# Shaping a nanobody against a tegument protein

The target is a tegument protein, or possibly one domain of it: MTEIEKLDAMLTELHVNHDLHRRFPEMDKDFSDKDWGWQVTVNDKNFGGNWDAICGYGSYGFKQGLLEVMGNIRDDNGVEGWLTAEQVVEIARKAGQQT

The starting nanobody, numbered sequentially along its chain, is: QVQLQESGGGLVQAGGSLRLSCAASGNFFSDNIMGWYRQAPGKERELVASIFPTGATLYADSVKGRFTISRDNAKNTVYLQMNSLKPEDTAVYYCAAVGRYGGSVSVPTEETVDYWGQGTQVTVSS

Backbone model:
Amino acid sequence: MTEIEKLDAMLTELHVNHDLHRRFPEMDKDFSDKDWGWQVTVNDKNFGGNWDAICGYGSYGFKQGLLEVMGNIRDDNGVEGWLTAEQVVEIARKAGQQT
Amino acid sequence: QVQLQESGGGLVQAGGSLRLSCAASGNFFSDNIMGWYRQAPGKERELVASIFPTGATLYADSVKGRFTISRDNAKNTVYLQMNSLKPEDTAVYYCAAVGRYGGSVSVPTEETVDYWGQGTQVTVSS
Repeated sequence: MTEIEKLDAMLTELHVNHDLHRRFPEMDKDFSDKDWGWQVTVNDKNFGGNWDAICGYGSYGFKQGLLEVMGNIRDDNGVEGWLTAEQVVEIARKAGQQT
Repeated sequence: QVQLQESGGGLVQAGGSLRLSCAASGNFFSDNIMGWYRQAPGKERELVASIFPTGATLYADSVKGRFTISRDNAKNTVYLQMNSLKPEDTAVYYCAAVGRYGGSVSVPTEETVDYWGQGTQVTVSS
């Protein structure tokens, strides 16, 4: 399983409101020589609020199959990369506990 | 808030070169997808080149091999080196910041651009 697939499975098991979809569907056509990959979007007040994770061309950690996250699970609303699915879930769980 | 300021445009002979610069204010420049767009008279604005925070790049087919996008995160600056210029490259060139925001993120298009520069004119004479 890829890290984004692991994340999708973990969020499903935890009953977190989320969606898994192609990161840039139109780029799959227009720039088909690049792997744009998948995105998970999360909207769940009990699990870090609004955030997303990606793994695809141009993302932090893409070459290692690792995830990049952005959104409310970041204290500074910045970007963090090179994360495993387990690390992403732990970050989001801690963000949900503090609010 | 990001503010973008282009420079380096002007008049140049066909076959010549220009280097555009775009200075950005703000602390989040290094995590944004940066790009250059252009609009010729009577045409829609089109993507010329994009550069991701990782250094990965994209180019429109019409400029591949002639234009090079780069970024200097220490200076919050994006560059567009334009070589072998053609009259068809005549346009207003815009610096753009395409953010990665929560929710659905589509292609680096006009719809996904969060911040635009004022534009700089490039005129290529034959």

All structures and binding effects here are computed rather than measured.

## Around the CDR2 loop

Which way does binding move with leucine in place of Phe52 and tyrosine in place of Arg100? The binder's Phe52, in CDR2, rests on target Trp36 and Gly58. Its Arg100, in CDR3, forms salt bridges with target Asp52 and Glu68 and lies against Ile54 and Met70.

Predicted binding deteriorates sharply, and no reliable bound structure emerges. Leucine offers less flat surface and tyrosine has no positive charge, so either change could be responsible.

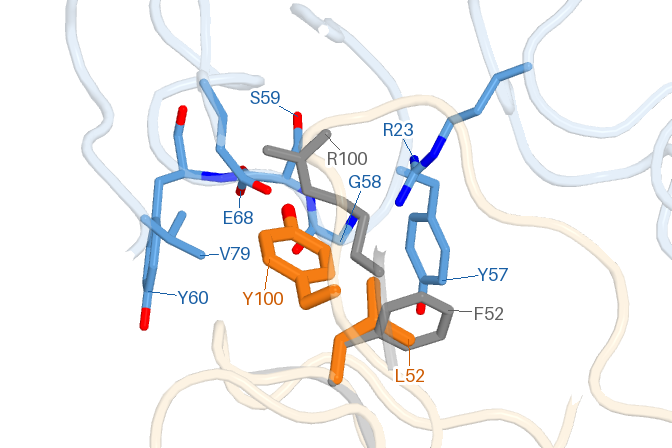
Leucine for Phe52 and tyrosine for Arg100, overlaid on the earlier pose near target Gly58 and Glu68, with old side chains gray, new ones orange and target residues blue. The close-ups each come from a single predicted structure, whose polar contacts are dashed; some don't hold up in repeat predictions, and the text doesn't count them.

Does leucine in place of Phe52 disrupt association when paired with proline in place of Tyr59? The binder's Phe52 sits against target Trp36, while its Tyr59 only grazes target Phe31.

Yes, modelled association is severely disrupted, leaving the binder's placement uncertain. Suspicion of Leu52 grows, although proline could also distort the backbone.

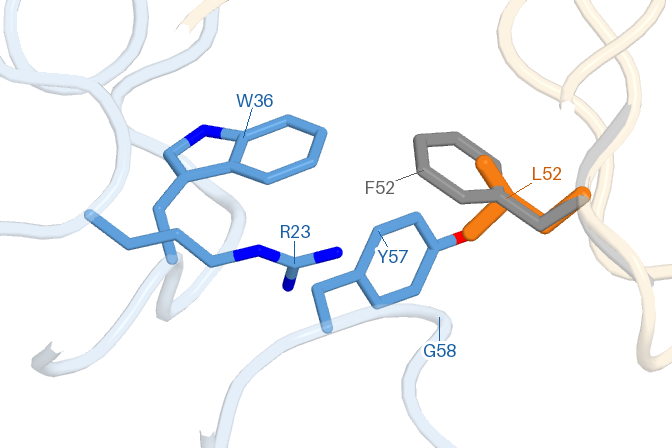
Leucine for Phe52, overlaid on the earlier pose beside target Trp36 and Gly58.

What is the effect of phenylalanine in place of Ser106, a CDR3 residue that brushes target Phe24?

It is unfavourable: predicted binding suffers. There is no dependable structure to inspect, but a large ring may not fit this part of the loop.

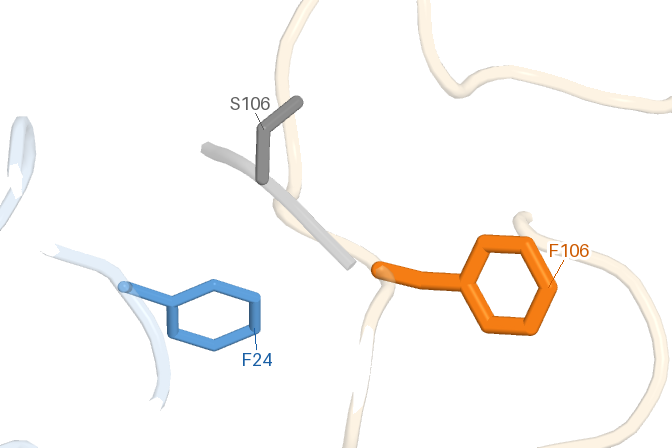
Phenylalanine for Ser106, overlaid on the earlier pose near target Phe24.

How does a mutant fare with leucine in place of both Pro53 and Tyr59? The proline lies against target Tyr60, and the binder's tyrosine skims target Phe31.

It fares worse in the prediction, without a clear binding position. Proline's rigidity may help shape CDR2, though the two changes cannot be separated.

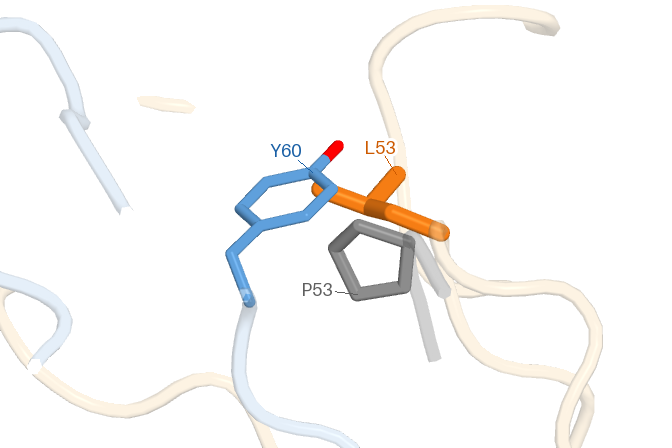
Leucine for Pro53, beside target Tyr60.

In which direction does binding shift with arginine in place of Ala56 and alanine in place of Val105? The original residues touch target Tyr57 and Phe24, respectively.

Computed binding falls steeply, and the complex is unresolved. Arginine might crowd a site suited to a small residue, while alanine might give up useful hydrophobic contact.

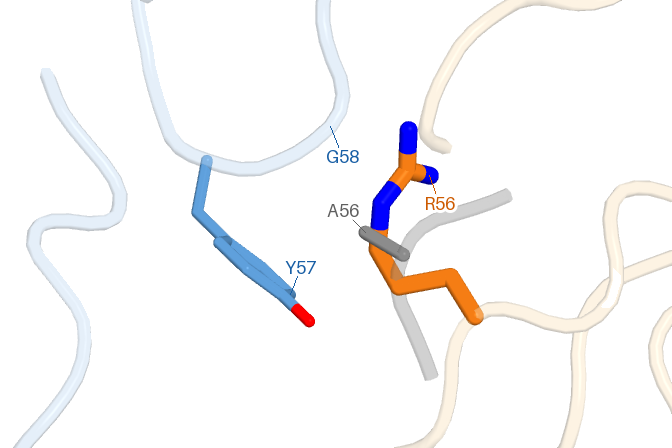
Arginine for Ala56, near target Tyr57 and Gly58.

Is association disrupted by isoleucine in place of Phe52 and leucine in place of Thr57? The binder's Phe52 meets target Trp36 and Gly58, and its Thr57 backbone hydrogen bonds to target Tyr57.

Yes, predicted association is badly disrupted, with no trustworthy arrangement of the partners. Each mutant lacking Phe52 does poorly, which suggests that the ring matters, although each also carries a second change.

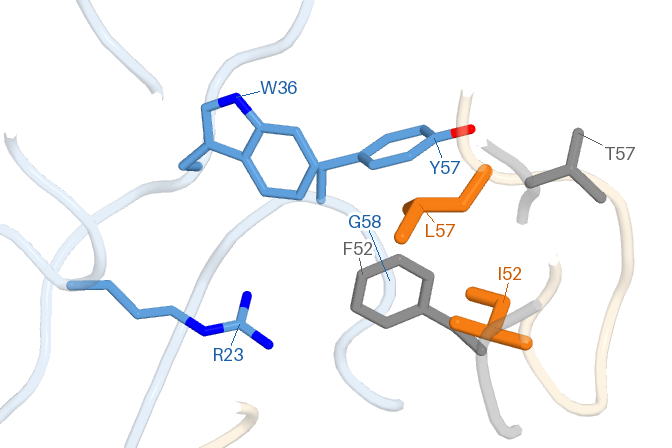
Isoleucine for Phe52 and leucine for Thr57, near target Trp36, Tyr57 and Gly58.

What effect comes from arginine in place of Asp31 and aspartate in place of Thr57? Asp31, in CDR1, hydrogen bonds to target Tyr60 and touches Val79, while the binder's Thr57 bonds to target Tyr57.

The predicted effect is about neutral. The new arginine just reaches target Asn77 and Gly78, and binder Gly103 loses its backbone bond to target Gln39. The new aspartate keeps the bond to target Tyr57, plausibly because a backbone bond needs no particular side chain.

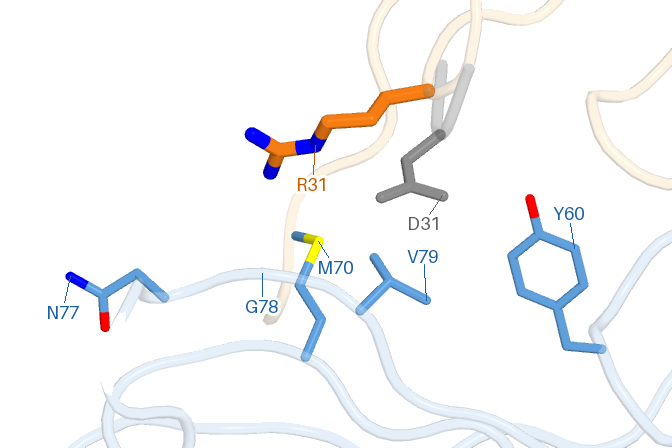
Arginine for Asp31, among target Tyr60, Asn77, Gly78 and Val79.

How does the binder fare with methionine in place of Leu58 and lysine in place of Gly102? The leucine nestles among target Phe31, Lys34 and Trp36, while the glycine hardly touches target Asp52.

It is predicted to fare far worse, with no convincing docked structure. Flexible methionine may fit the aromatic patch less well, or lysine may be unwelcome in CDR3. The starting sequence remains the working design.

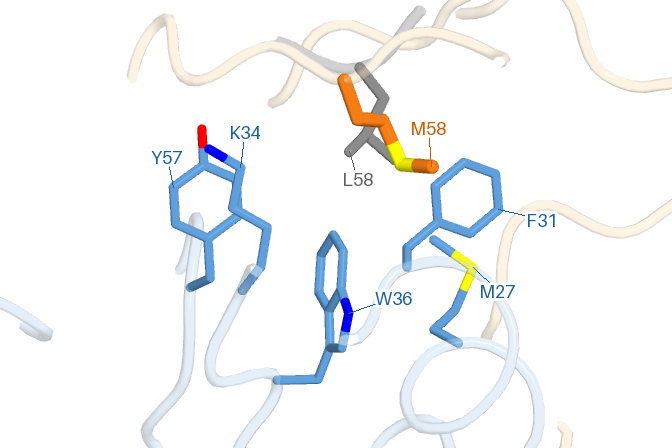
Methionine for Leu58, beside target Phe31, Lys34 and Trp36.

## Along the CDR3 loop

Which way does binding go with leucine in place of Ser104 and proline in place of Val107? The serine grazes target Gln39, and the valine rests on target Met27.

Predicted binding improves, and this mutant becomes the working design. Leu104 now lies against target Asp52, and Pro107 against target Phe24. Proline may steady the loop while offering its ring to an aromatic partner, but neither change is tested alone.

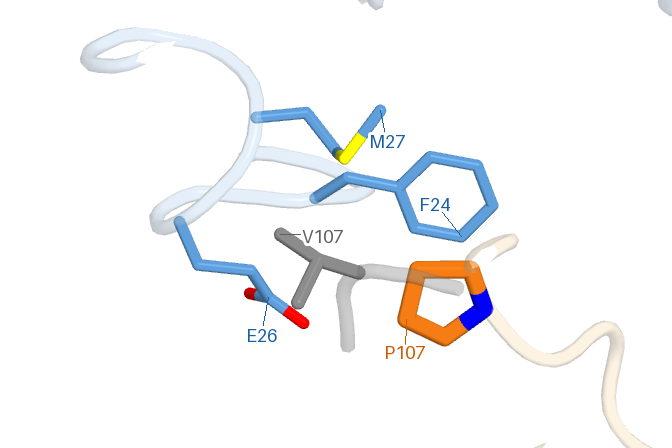
Proline for Val107, near target Phe24, Glu26 and Met27.

Does isoleucine in place of Gly102 disrupt association? In the working design, this glycine has no consistent contact with the target.

No, modelled association is strongly promoted, and the change is kept. Ile102 settles against target Asn50 and Gly71, while binder Leu58 gains contact with target Tyr57. The branched side chain probably fills space that glycine leaves empty, and it may also restrict the loop's motion. The earlier lysine mutant hints that size alone is insufficient, though it also altered Leu58.

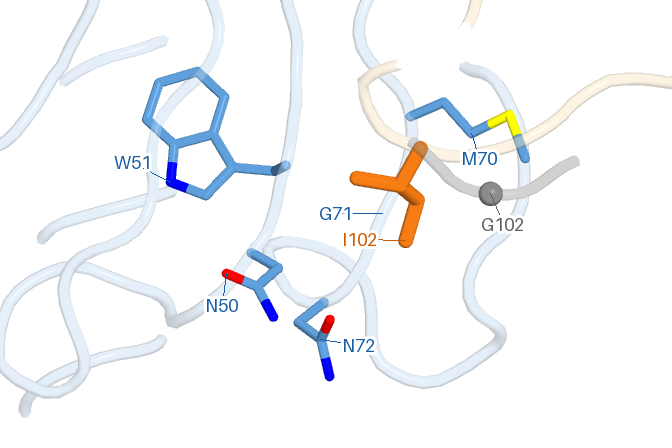
Isoleucine for Gly102 near target Asn50 and Gly71, with the old binder overlaid on the new pose.

## The target's aromatic and acidic patches

What is the effect of isoleucine in place of both Leu58 and Pro107? The leucine contacts target Phe31, Lys34, Trp36 and Tyr57, and the proline now spans target Phe24, Glu26 and Met27.

It is very unfavourable: computed binding suffers heavily, and the binder cannot be placed reliably. Isoleucine branches closer to the backbone than leucine and may fit poorly, while removing proline may loosen CDR3.

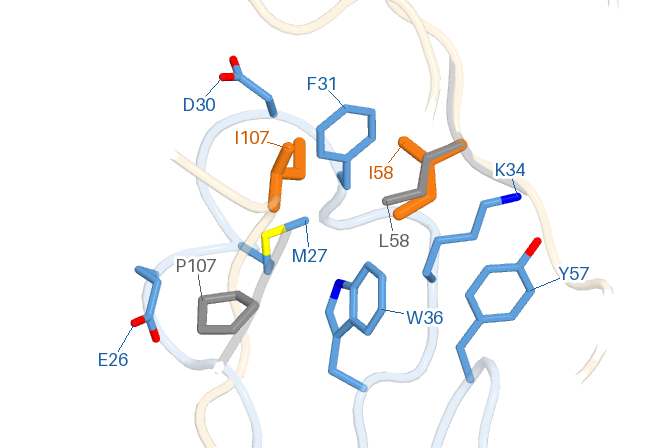
Isoleucine for both Leu58 and Pro107, overlaid on the earlier pose near target Met27, Phe31 and Trp36.

How does a mutant with phenylalanine in place of Leu58 and methionine in place of Ser106 compare with the working design? The leucine occupies the patch around target Trp36, and the serine lightly touches target Phe24.

It fares far worse in the prediction, and its bound geometry is uncertain. Methionine, isoleucine and phenylalanine at binder position 58 all accompany large losses, so the patch may need leucine's particular shape. The companion changes leave room for doubt.

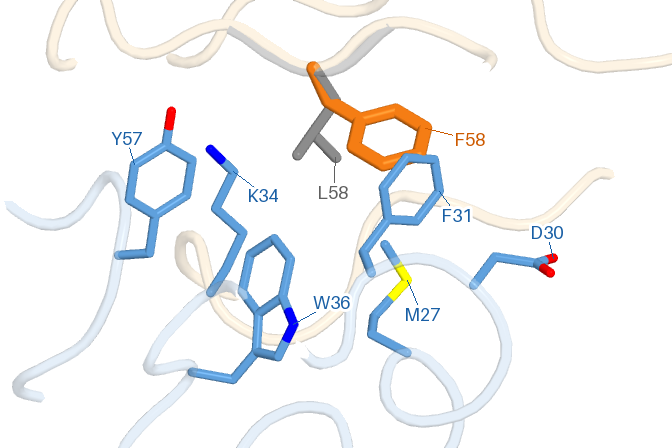
Phenylalanine for Leu58, overlaid on the earlier pose among target Phe31, Lys34, Trp36 and Tyr57.

Where does binding head with asparagine in place of Thr57 and phenylalanine in place of Arg100? The threonine's backbone bonds to target Tyr57, while the arginine pairs with target Glu68 and touches Met70.

Predicted binding deteriorates greatly. Asn57 preserves the backbone bond and Phe100 meets target Met70 and Val79, but the salt bridge disappears, as does binder Leu58's contact with target Tyr57. As with the earlier tyrosine, a ring seems a poor substitute for positive charge here. The Ile102 mutant remains the working design.

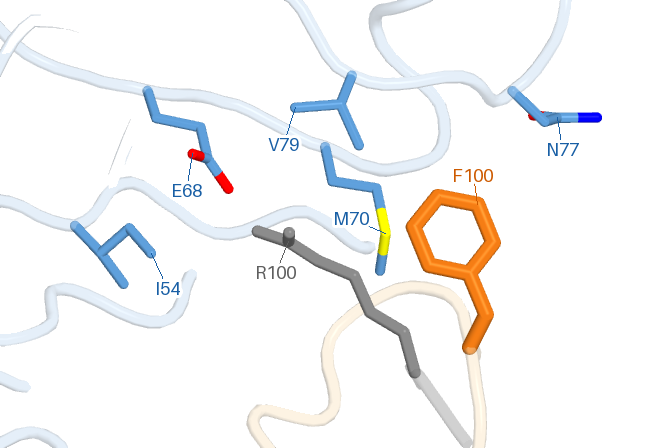
Phenylalanine for Arg100, near target Glu68, Met70 and Val79.

## CDR3 and the rim of the interface

Do serine in place of Leu104 and glutamine in place of Val105 disrupt association? By now the leucine only skims target Gln39, while the valine rests on target Phe24.

No, predicted association is promoted, and both changes carry forward. The restored Ser104 makes a backbone hydrogen bond to target Asp52. Gln105 retains the contact with target Phe24 and adds a hydrogen bond to target Arg23. These polar gains may outweigh binder Leu58's lost contact with target Tyr57.

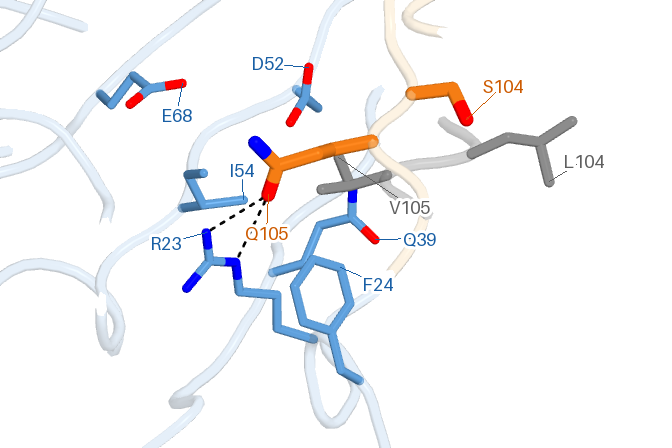
Serine for Leu104 and glutamine for Val105, near target Arg23, Phe24, Gln39 and Asp52.

What effect do glutamate in place of Gly99 and lysine in place of Tyr101 have? The glycine makes no lasting target contact, and the tyrosine just brushes target Met70.

The effect is favourable: modelled binding improves, and both join the working design. Glu99 has no regular target partner, and Lys101 only grazes target Asp52 and Met70, so their direct contacts explain little. Elsewhere, binder Leu58 and Ile102 regain contact with target Tyr57 and Asn50, respectively, perhaps through an adjustment in loop shape.

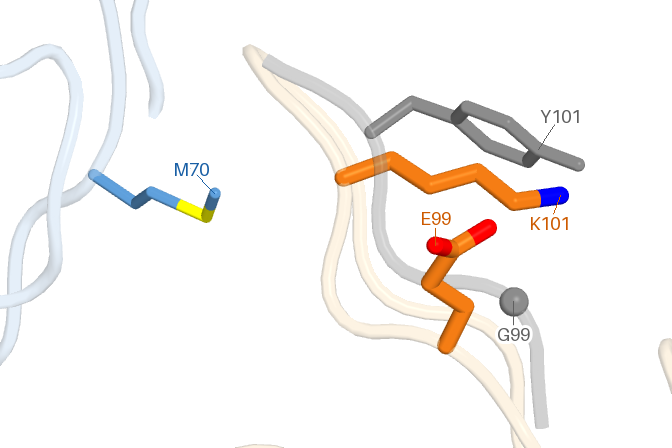
Glutamate for Gly99 and lysine for Tyr101, shown with target Met70.

How does the binder fare with asparagine in place of Asp31, which currently leans on target Val79?

It is predicted to fare about equally, so aspartate stays. Asn31 touches that valine more lightly. Together with the earlier arginine mutant, this suggests that negative charge is dispensable here.

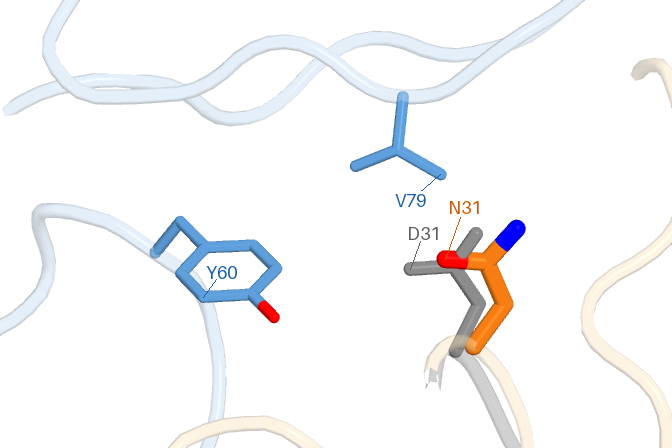
Asparagine for Asp31, near target Tyr60 and Val79.

Which way does binding shift with isoleucine in place of both Gln105 and Pro107? The glutamine bonds to target Arg23 and touches Phe24, while the proline covers target Phe24, Glu26 and Met27.

Computed binding deteriorates, and the mutant is set aside. Both isoleucines touch target Phe24, and Ile107 also reaches Met27, but the contacts with target Arg23 and Glu26 are gone. Other contacts come and go across the interface. Extra hydrophobic bulk apparently fails to replace glutamine's hydrogen bond, proline's rigidity, or both.

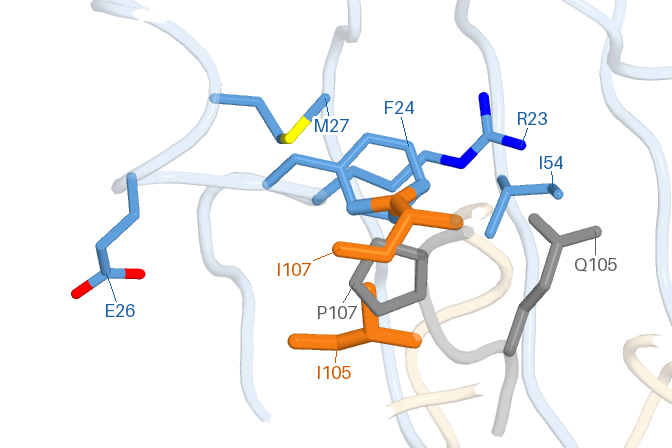
Isoleucine for both Gln105 and Pro107, near target Arg23, Phe24, Glu26 and Met27.

Is association disrupted by lysine in place of Tyr59 and aspartate in place of Ser104? The tyrosine makes only glancing contact with target Phe31, as the serine does with target Gln39 and Asp52.

No, predicted association is essentially unaffected, and neither change is kept. Both new residues retain those faint contacts, which suggests that they contribute little. Binder Phe52 gains contact with target Tyr57, and binder Pro108 with target Phe24, without evident benefit.

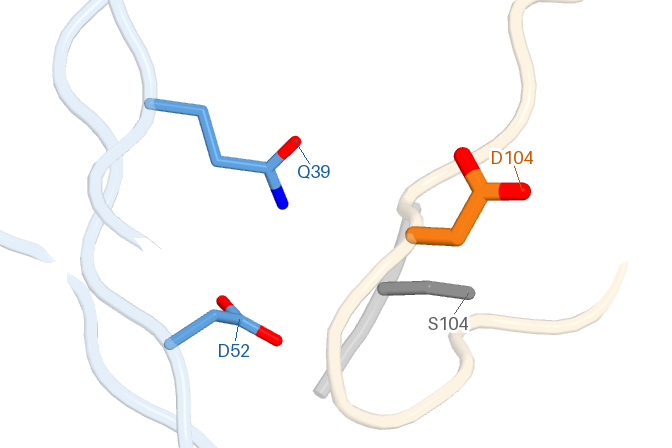
Aspartate for Ser104, near target Gln39 and Asp52.

## The whole interface

The best design carries Glu99, Lys101, Ile102, Gln105 and Pro107, all in CDR3. It is predicted to bind far better than the starting nanobody, with a confidently modelled interface.

Its sequence is: QVQLQESGGGLVQAGGSLRLSCAASGNFFSDNIMGWYRQAPGKERELVASIFPTGATLYADSVKGRFTISRDNAKNTVYLQMNSLKPEDTAVYYCAAVERKIGSQSPPTEETVDYWGQGTQVTVSS

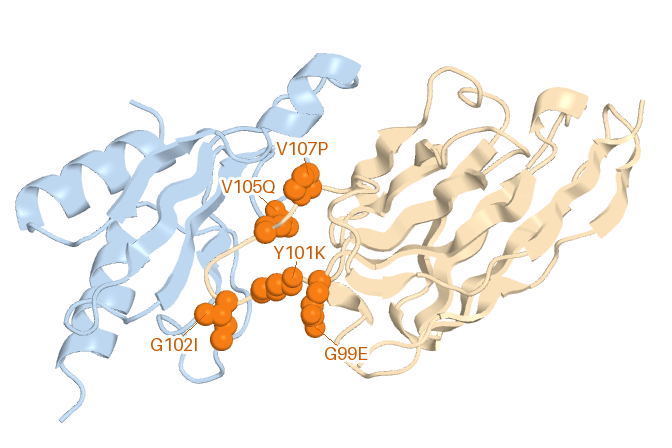
The final complex, with the target pale blue, the binder pale orange and side chains that differ from the start as orange spheres.

The predictions favor keeping CDR2 fitted to the target's aromatic surface. That means a ring at binder position 52 against target Trp36, and leucine at 58 among target Phe31, Lys34, Trp36 and Tyr57. Between them, the binder's compact Pro53, Thr54 and Ala56 follow the target loop from Tyr57 to Tyr60, while binder position 57 bonds through its backbone.

In CDR3, they favor a positive Arg100 facing target Asp52 and Glu68, and a branched, hydrophobic Ile102 against target Asn50, Gly71 and Asn77. Ile102 is the only gain traced to a single change. Paired changes support a polar Gln105 reaching target Arg23 and a rigid Pro107 over target Phe24, Glu26 and Met27.

Binder positions 31 and 104 appear tolerant. The predictions discourage a bulky residue at 106 and, on the evidence of paired changes, removing the ring at 52, reshaping Leu58, trading Arg100 for an aromatic residue or replacing Pro107 with isoleucine.